Fitting a minibinder to the strands of a DUF4251 protein

A binder for this site has to cover exposed nonpolar side chains while accommodating the lysines, arginines and polar groups around them. Burying a greasy surface is generally favorable, but stripping water from a charge is costly unless a partner takes its place. The site consists of strands and loops on a DUF4251 domain-containing protein from Flavobacteriales.

Target sequence, which may be one domain of the protein: MKALYKIFIFFSLFGFYKTVQAQNFHSSTTKVEYDHQSSVLNVTSRFLTNDLEQVVGEKISNKANFESKLKSYIGNRMVLSVNGVTLGVSYIGFQTNDKMTRVYLKAENVSKPTSISLKMTMLTDVFADQQNMISFDISGVRKSFTTSRGNETASLKL

Starting minibinder, 86 residues long: MEFSNYNSFYDEDEYERLAEELLELLENGASEEEIKEFFSTLDDDDATFVFFYAMDGISDENYSEPLAEKFANKLASALLEFEEEQ

Computed backbone of the complex, before any changes:
Amino acid sequence: MKALYKIFIFFSLFGFYKTVQAQNFHSSTTKVEYDHQSSVLNVTSRFLTNDLEQVVGEKISNKANFESKLKSYIGNRMVLSVNGVTLGVSYIGFQTNDKMTRVYLKAENVSKPTSISLKMTMLTDVFADQQNMISFDISGVRKSFTTSRGNETASLKL
Amino acid sequence: MEFSNYNSFYDEDEYERLAEELLELLENGASEEEIKEFFSTLDDDDATFVFFYAMDGISDENYSEPLAEKFANKLASALLEFEEEQ
């Protein structure tokens, strides 16, 4: 009886106190840039290193395993379309420090973009409050958007 | 194609200092436009790093939840505007 009573009170108080704790902000940035001269869309995403390690399930110091799992995690979480056509997007690599990790991707053979969209759901499967900030820089047109759970696609018509 | 090795190319102490300056601006009631002007003193890479350091700083400070959300939203909105105006 006493042991069960102590356990019940502890869980109730702990749950209440967690609802008043300071919040954590989960965000990312992604820039999609069109290079007219090479006909390449360059995609550069920036994530918090700790958040990325959590969703990938690997420490970034374990470079080869991290990169393999990162490629798998990206999957259909970053889907780029131009002029209504989904593009093949190639993973290039990543750079990291203790706080931030950059991930580089590209799409080649992109001519005359007149519309562009990015489905961006990185980290939203783990963090309900994830805000993915998207910036397009396409042929001199610059526009920014945010994707989140339930609002997964940023689109720009030129 | 040129791929740089990952190691810090950034002065972490400088980003921390700039993020603290940005938090002080927020605490002093800086408008979204004033925060955007702060980012405009930096190139795109530096502005993005300072943004993440400032967001981390908001989480570490003892702000009320509504105030922390207000600051975080103002930072995010200002960064998005800065990206549009580069």

Every structure and binding outcome here is computed, and nothing has been measured.

The starting binder meets the target with helices 3 and 4 and its N-terminal loop. Its nonpolar side chains cover target F25, M100 and M133, while its acidic ones pair with target K31, R46, K99 and R102. Each step applies mutations to the reference, the best design so far, and only an improvement replaces that reference.

Step 1. L to A at position 80 makes the modelled interaction much weaker. In the reference, this helix 4 leucine lies against target M133 and S144 and makes a backbone hydrogen bond to S144. With alanine, the binder cannot be placed reliably. Alanine keeps the backbone atoms, so the likely cause is the loss of nonpolar bulk.

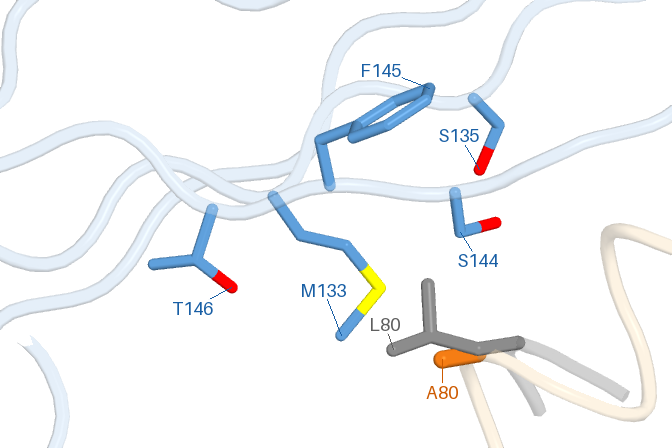
L to A at position 80 near target M133, S135 and S144, with the old side chain gray, the new one orange and target residues blue. Each close-up shows one of several predicted models, with close polar atoms joined by dashes; a bond that most other predictions lack is treated as absent in the text.

Step 2. E to Q at position 85 leaves the modelled interface about the same. Binder E85, on helix 4, only grazes target R142, and glutamine finds no lasting partner. This charge seems to contribute little, and the mutation is not kept.

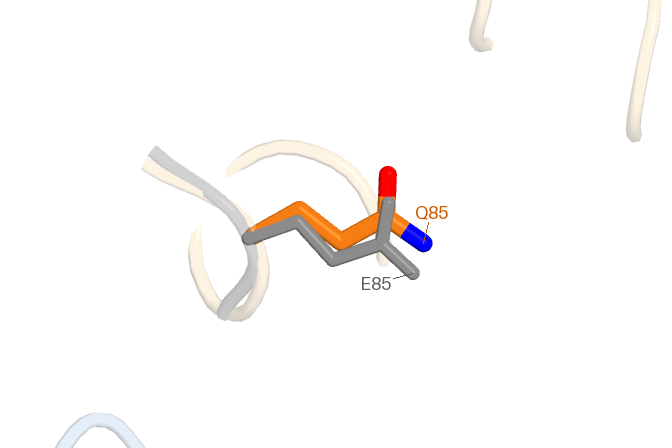
E to Q at position 85, with no target residue close enough to draw.

Step 3. With E to D at position 65, the design is about as likely to bind, by the model. This helix 4 residue trades a faint contact with target Q23 for one with F16. Binder F3 and Y6 gain packing on target Q95 and R102, while binder E12 approaches the like charge of target D98. These effects may be small or may cancel, and the reference stays.

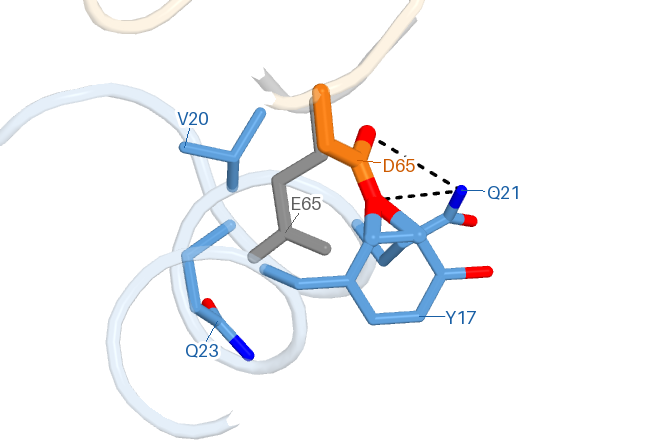
E to D at position 65, shown with target Y17, V20, Q21 and Q23.

Step 4. After F to I at position 49, the modelled interaction is essentially unchanged. Both side chains reach from helix 3 to target M100, which suggests that this contact needs nonpolar surface but not necessarily a ring. Binder E12 again comes near target D98. Phenylalanine is retained.

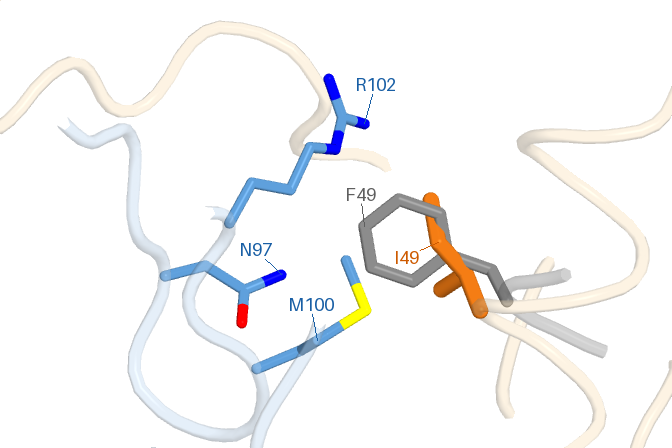
F to I at position 49, beside target N97, M100 and R102.

Step 5. E to K at position 84 causes the modelled interface to deteriorate sharply. Binder E84, on helix 4, rests against target K143 and S144 and hydrogen bonds to the S144 backbone. The lysine variant has no dependable binding arrangement. A plausible explanation is that it removes a hydrogen bond acceptor and brings positive charge close to target R142 and K143.

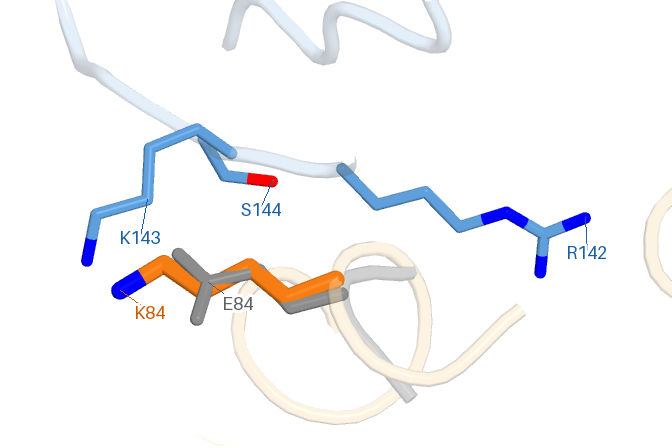
E to K at position 84, laid onto the earlier design's pose, with target R142, K143 and S144.

Step 6. F to V at position 3, D to E at position 56 and E to R at position 84 together make binding far less likely, by the model. In the reference, the binder's loop residue F3 touches target F94 and Y104, and D56 on helix 3 forms a salt bridge with target K99. The variant's placement is too uncertain to read contacts from. Positive charge at position 84 echoes step 5, but any of the mutations could contribute.

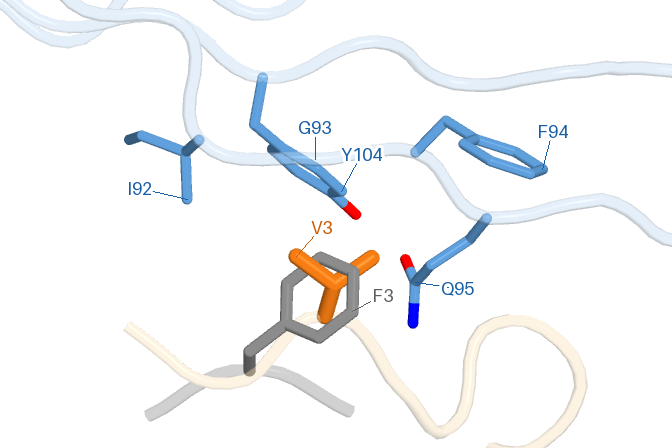
F to V at position 3, shown with target I92, F94, Q95 and Y104.

Step 7. With F to L at position 3 and L to V at position 80, the modelled interaction gets much weaker. No trustworthy pose emerges. Both replacements are nonpolar but smaller, so they may fall short of target F94 and Y104 at one end and M133 at the other. Valine also suits helices less well than leucine. Their effects cannot be separated.

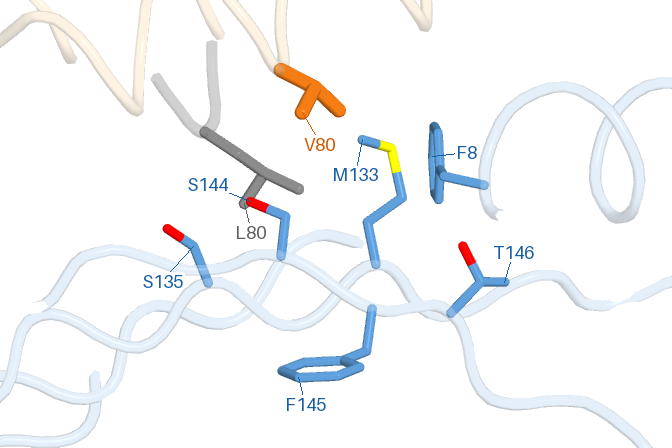
L to V at position 80, near target M133, S135, S144 and F145.

Step 8. E to S at position 65 weakens the modelled interaction. The glancing contact with target Q23 disappears, as does packing between binder E83 and target S135, although binder F3 gains target Q95 and binder D44 pairs with target R46. These contacts do not clearly explain the result. Since aspartate is tolerated, negative charge may help here. The starting design remains the reference.

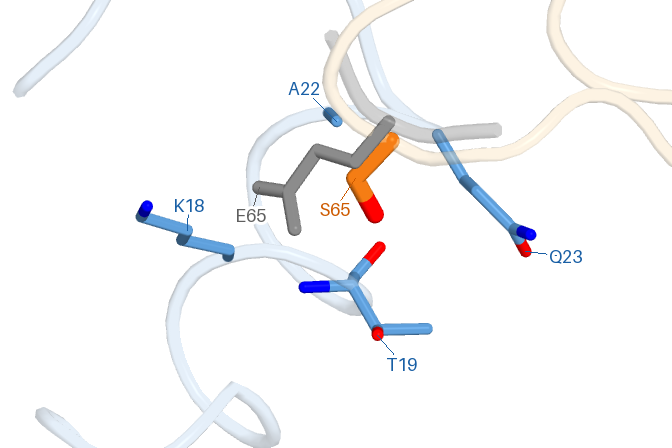
E to S at position 65, shown with target K18, T19, A22 and Q23.

Step 9. Y to F at position 6 improves the modelled interface. Tyrosine in this binder loop contacts only target Q95, whereas phenylalanine nestles among Q95, T96, N97, M100 and R102. Without a hydroxyl to keep hydrated, the ring can probably settle more deeply. The binder shifts, so that its M1 makes backbone hydrogen bonds to target E67 and F94 and its E2 meets target K63. It gives up the salt bridge from its D44 to target K31, plus some packing on target S27 and T29. This design becomes the reference.

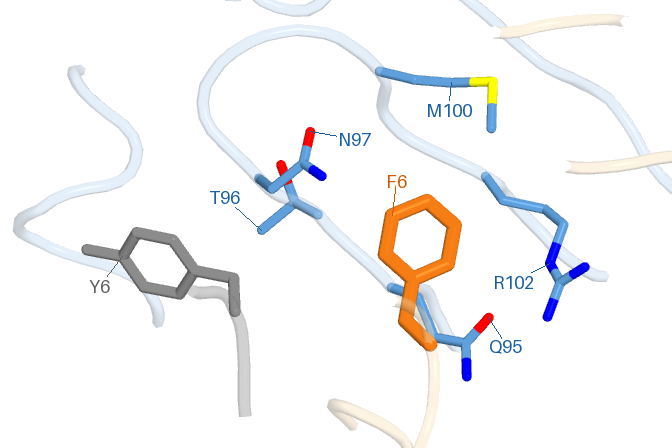
Y to F at position 6, with the old binder laid onto the new pose, among target Q95, T96, N97, M100 and R102.

Step 10. F to H at position 6 and E to D at position 83 leave the design far less likely to bind, by the model. The pose moves, and histidine holds none of phenylalanine's contacts. On helix 4, the shorter D83 hydrogen bonds to target S135 in place of the salt bridge to K31. A preference for a nonpolar ring at position 6 would fit both tyrosine and histidine faring worse, though position 83 may share the blame.

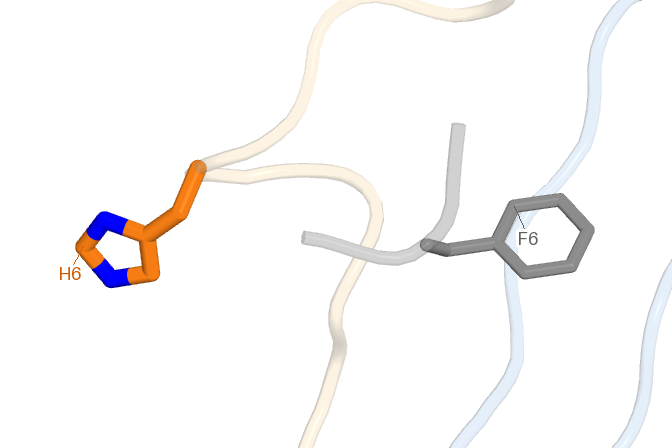
F to H at position 6, with the old binder laid onto the new pose and no target residue near enough to draw.

Step 11. With E to L at position 65, A to E at position 72 and N to K at position 73, the modelled interface deteriorates greatly. All lie on helix 4. L65 skims target Y17 and Q21, K73 loses a faint contact with target Q131, and E72 sits against target F25, which exchanges contact with binder I58 for binder F51. A carboxylate against that ring may be costly, as may losing the acid at position 65, but neither is isolated.

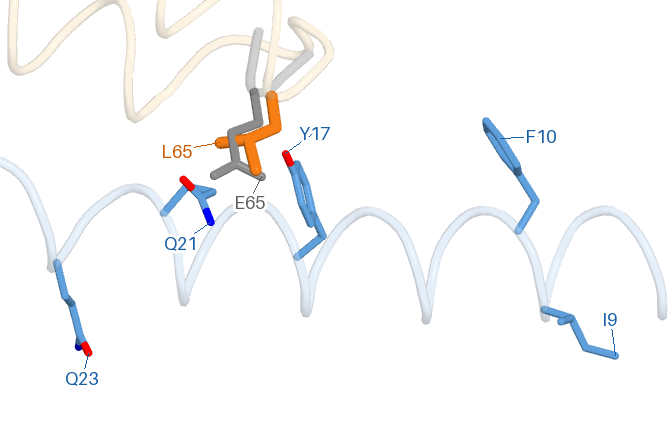
E to L at position 65, shown with target Y17, Q21 and Q23.

Step 12. F to N at position 3 greatly weakens the modelled interaction. In the reference, binder F3 lies across target I92, G93, Q95 and Y104, with its backbone hydrogen bonded to that of F94. Asparagine makes no stable contact, the pose shifts, and binder M1 and E2 lose their gains from step 9. The ring appears to anchor this arrangement of the loop in a way that a small polar amide cannot.

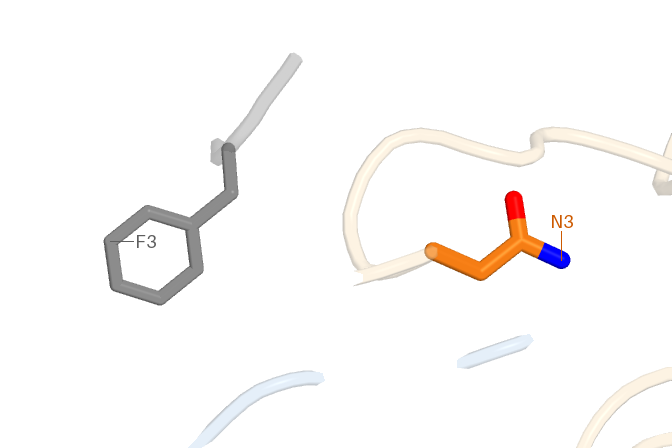
F to N at position 3, with the old binder laid onto the new pose and no target residue within drawing range.

Step 13. D to E at position 56, E to R at position 65 and A to V at position 68 make binding much less likely, by the model. The binder shifts, and its E56 loses the salt bridge to target K99 despite keeping the charge. Binder R65 finds no steady partner, while V68 makes fuller contact with target F25. Gains at binder D44 and F52 do not compensate. The broken bridge and the charge reversal are both plausible causes.

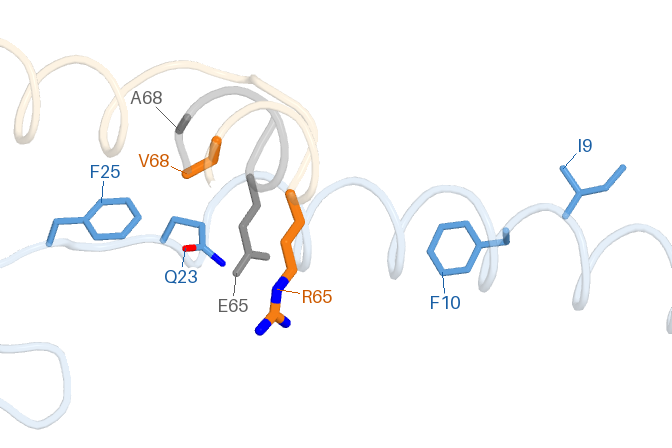
E to R at position 65 and A to V at position 68, with target I9, F10, Q23 and F25.

Step 14. With M to L at position 55 and E to M at position 83, the modelled interaction gets stronger. On helix 3, L55 covers target F25 as methionine does in the reference. Binder M83 exchanges the salt bridge to target K31 for packing on T29 and S135. Exposed salt bridges often contribute little, so this trade may be favorable, although leucine could also be responsible. Both mutations join F6 in the new reference.

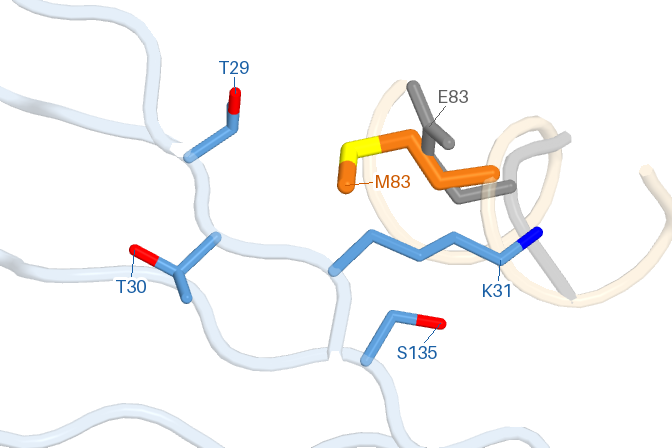
E to M at position 83, beside target T29, T30, K31 and S135.

Step 15. E to D at position 2, F to Y at position 3 and A to Y at position 72 improve the modelled interface. Binder Y72 keeps the contact with target F25, packs against Q131, and hydrogen bonds to S27 and Q131. The binder's loop rearranges: D2 leaves target K63 and F94 for a backbone hydrogen bond to N97, and Y3 leaves the patch around target F94, only brushing N97. The new contacts may outweigh the lost anchor, but no single mutation can be credited. All three are kept.

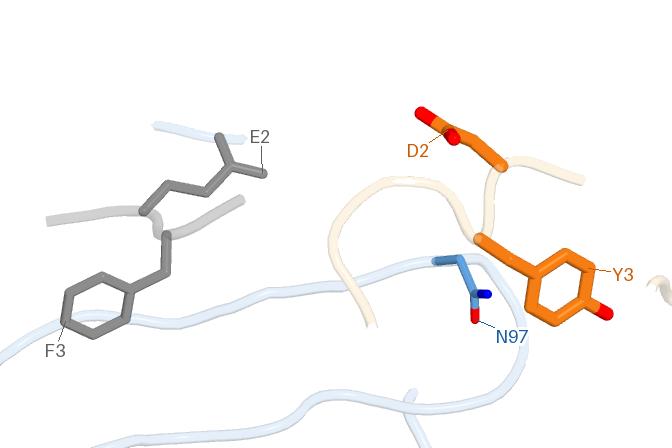
F to Y at position 3 and E to D at position 2, with the old binder laid onto the new pose, near target N97.

The design from step 15 is the best overall. It carries the new residues D2, Y3, F6, L55, Y72 and M83, has a confidently predicted interface, and is far more likely to bind than the start, by the model.

Final sequence: MDYSNFNSFYDEDEYERLAEELLELLENGASEEEIKEFFSTLDDDDATFVFFYALDGISDENYSEPLAEKFYNKLASALLEFMEEQ

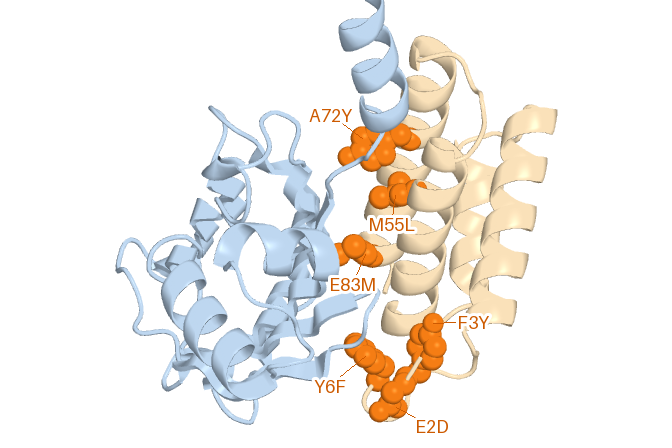
The final complex, with the target pale blue, the binder pale orange and the side chains that differ from the start as orange spheres.

The predictions favor a broad nonpolar contact surface bordered by well-placed acids. Phenylalanine at binder position 6, against target Q95, M100 and R102, is the only gain traced to a single mutation. Leucine at position 80 appears to supply needed bulk over target M133. On helix 3, F49 and F52 cover target M100, with isoleucine also acceptable at 49, while F51 meets target M133, and L55 and I58 meet target F25. Binder Y72, which combines a ring with hydrogen bonding, and the nonpolar L55 and M83 are favored in combinations.

Around this surface, the predictions favor keeping binder D45 opposite target R46 and R102, D56 opposite target K99, and E84 beside target K143 and S144, although only E84 is tested alone. An acid at binder position 65 also seems useful despite its scant contact. They disfavor positive charge at 84, a smaller side chain at 80, a more polar ring at 6, and a small polar residue at 3 when the loop depends on that anchor.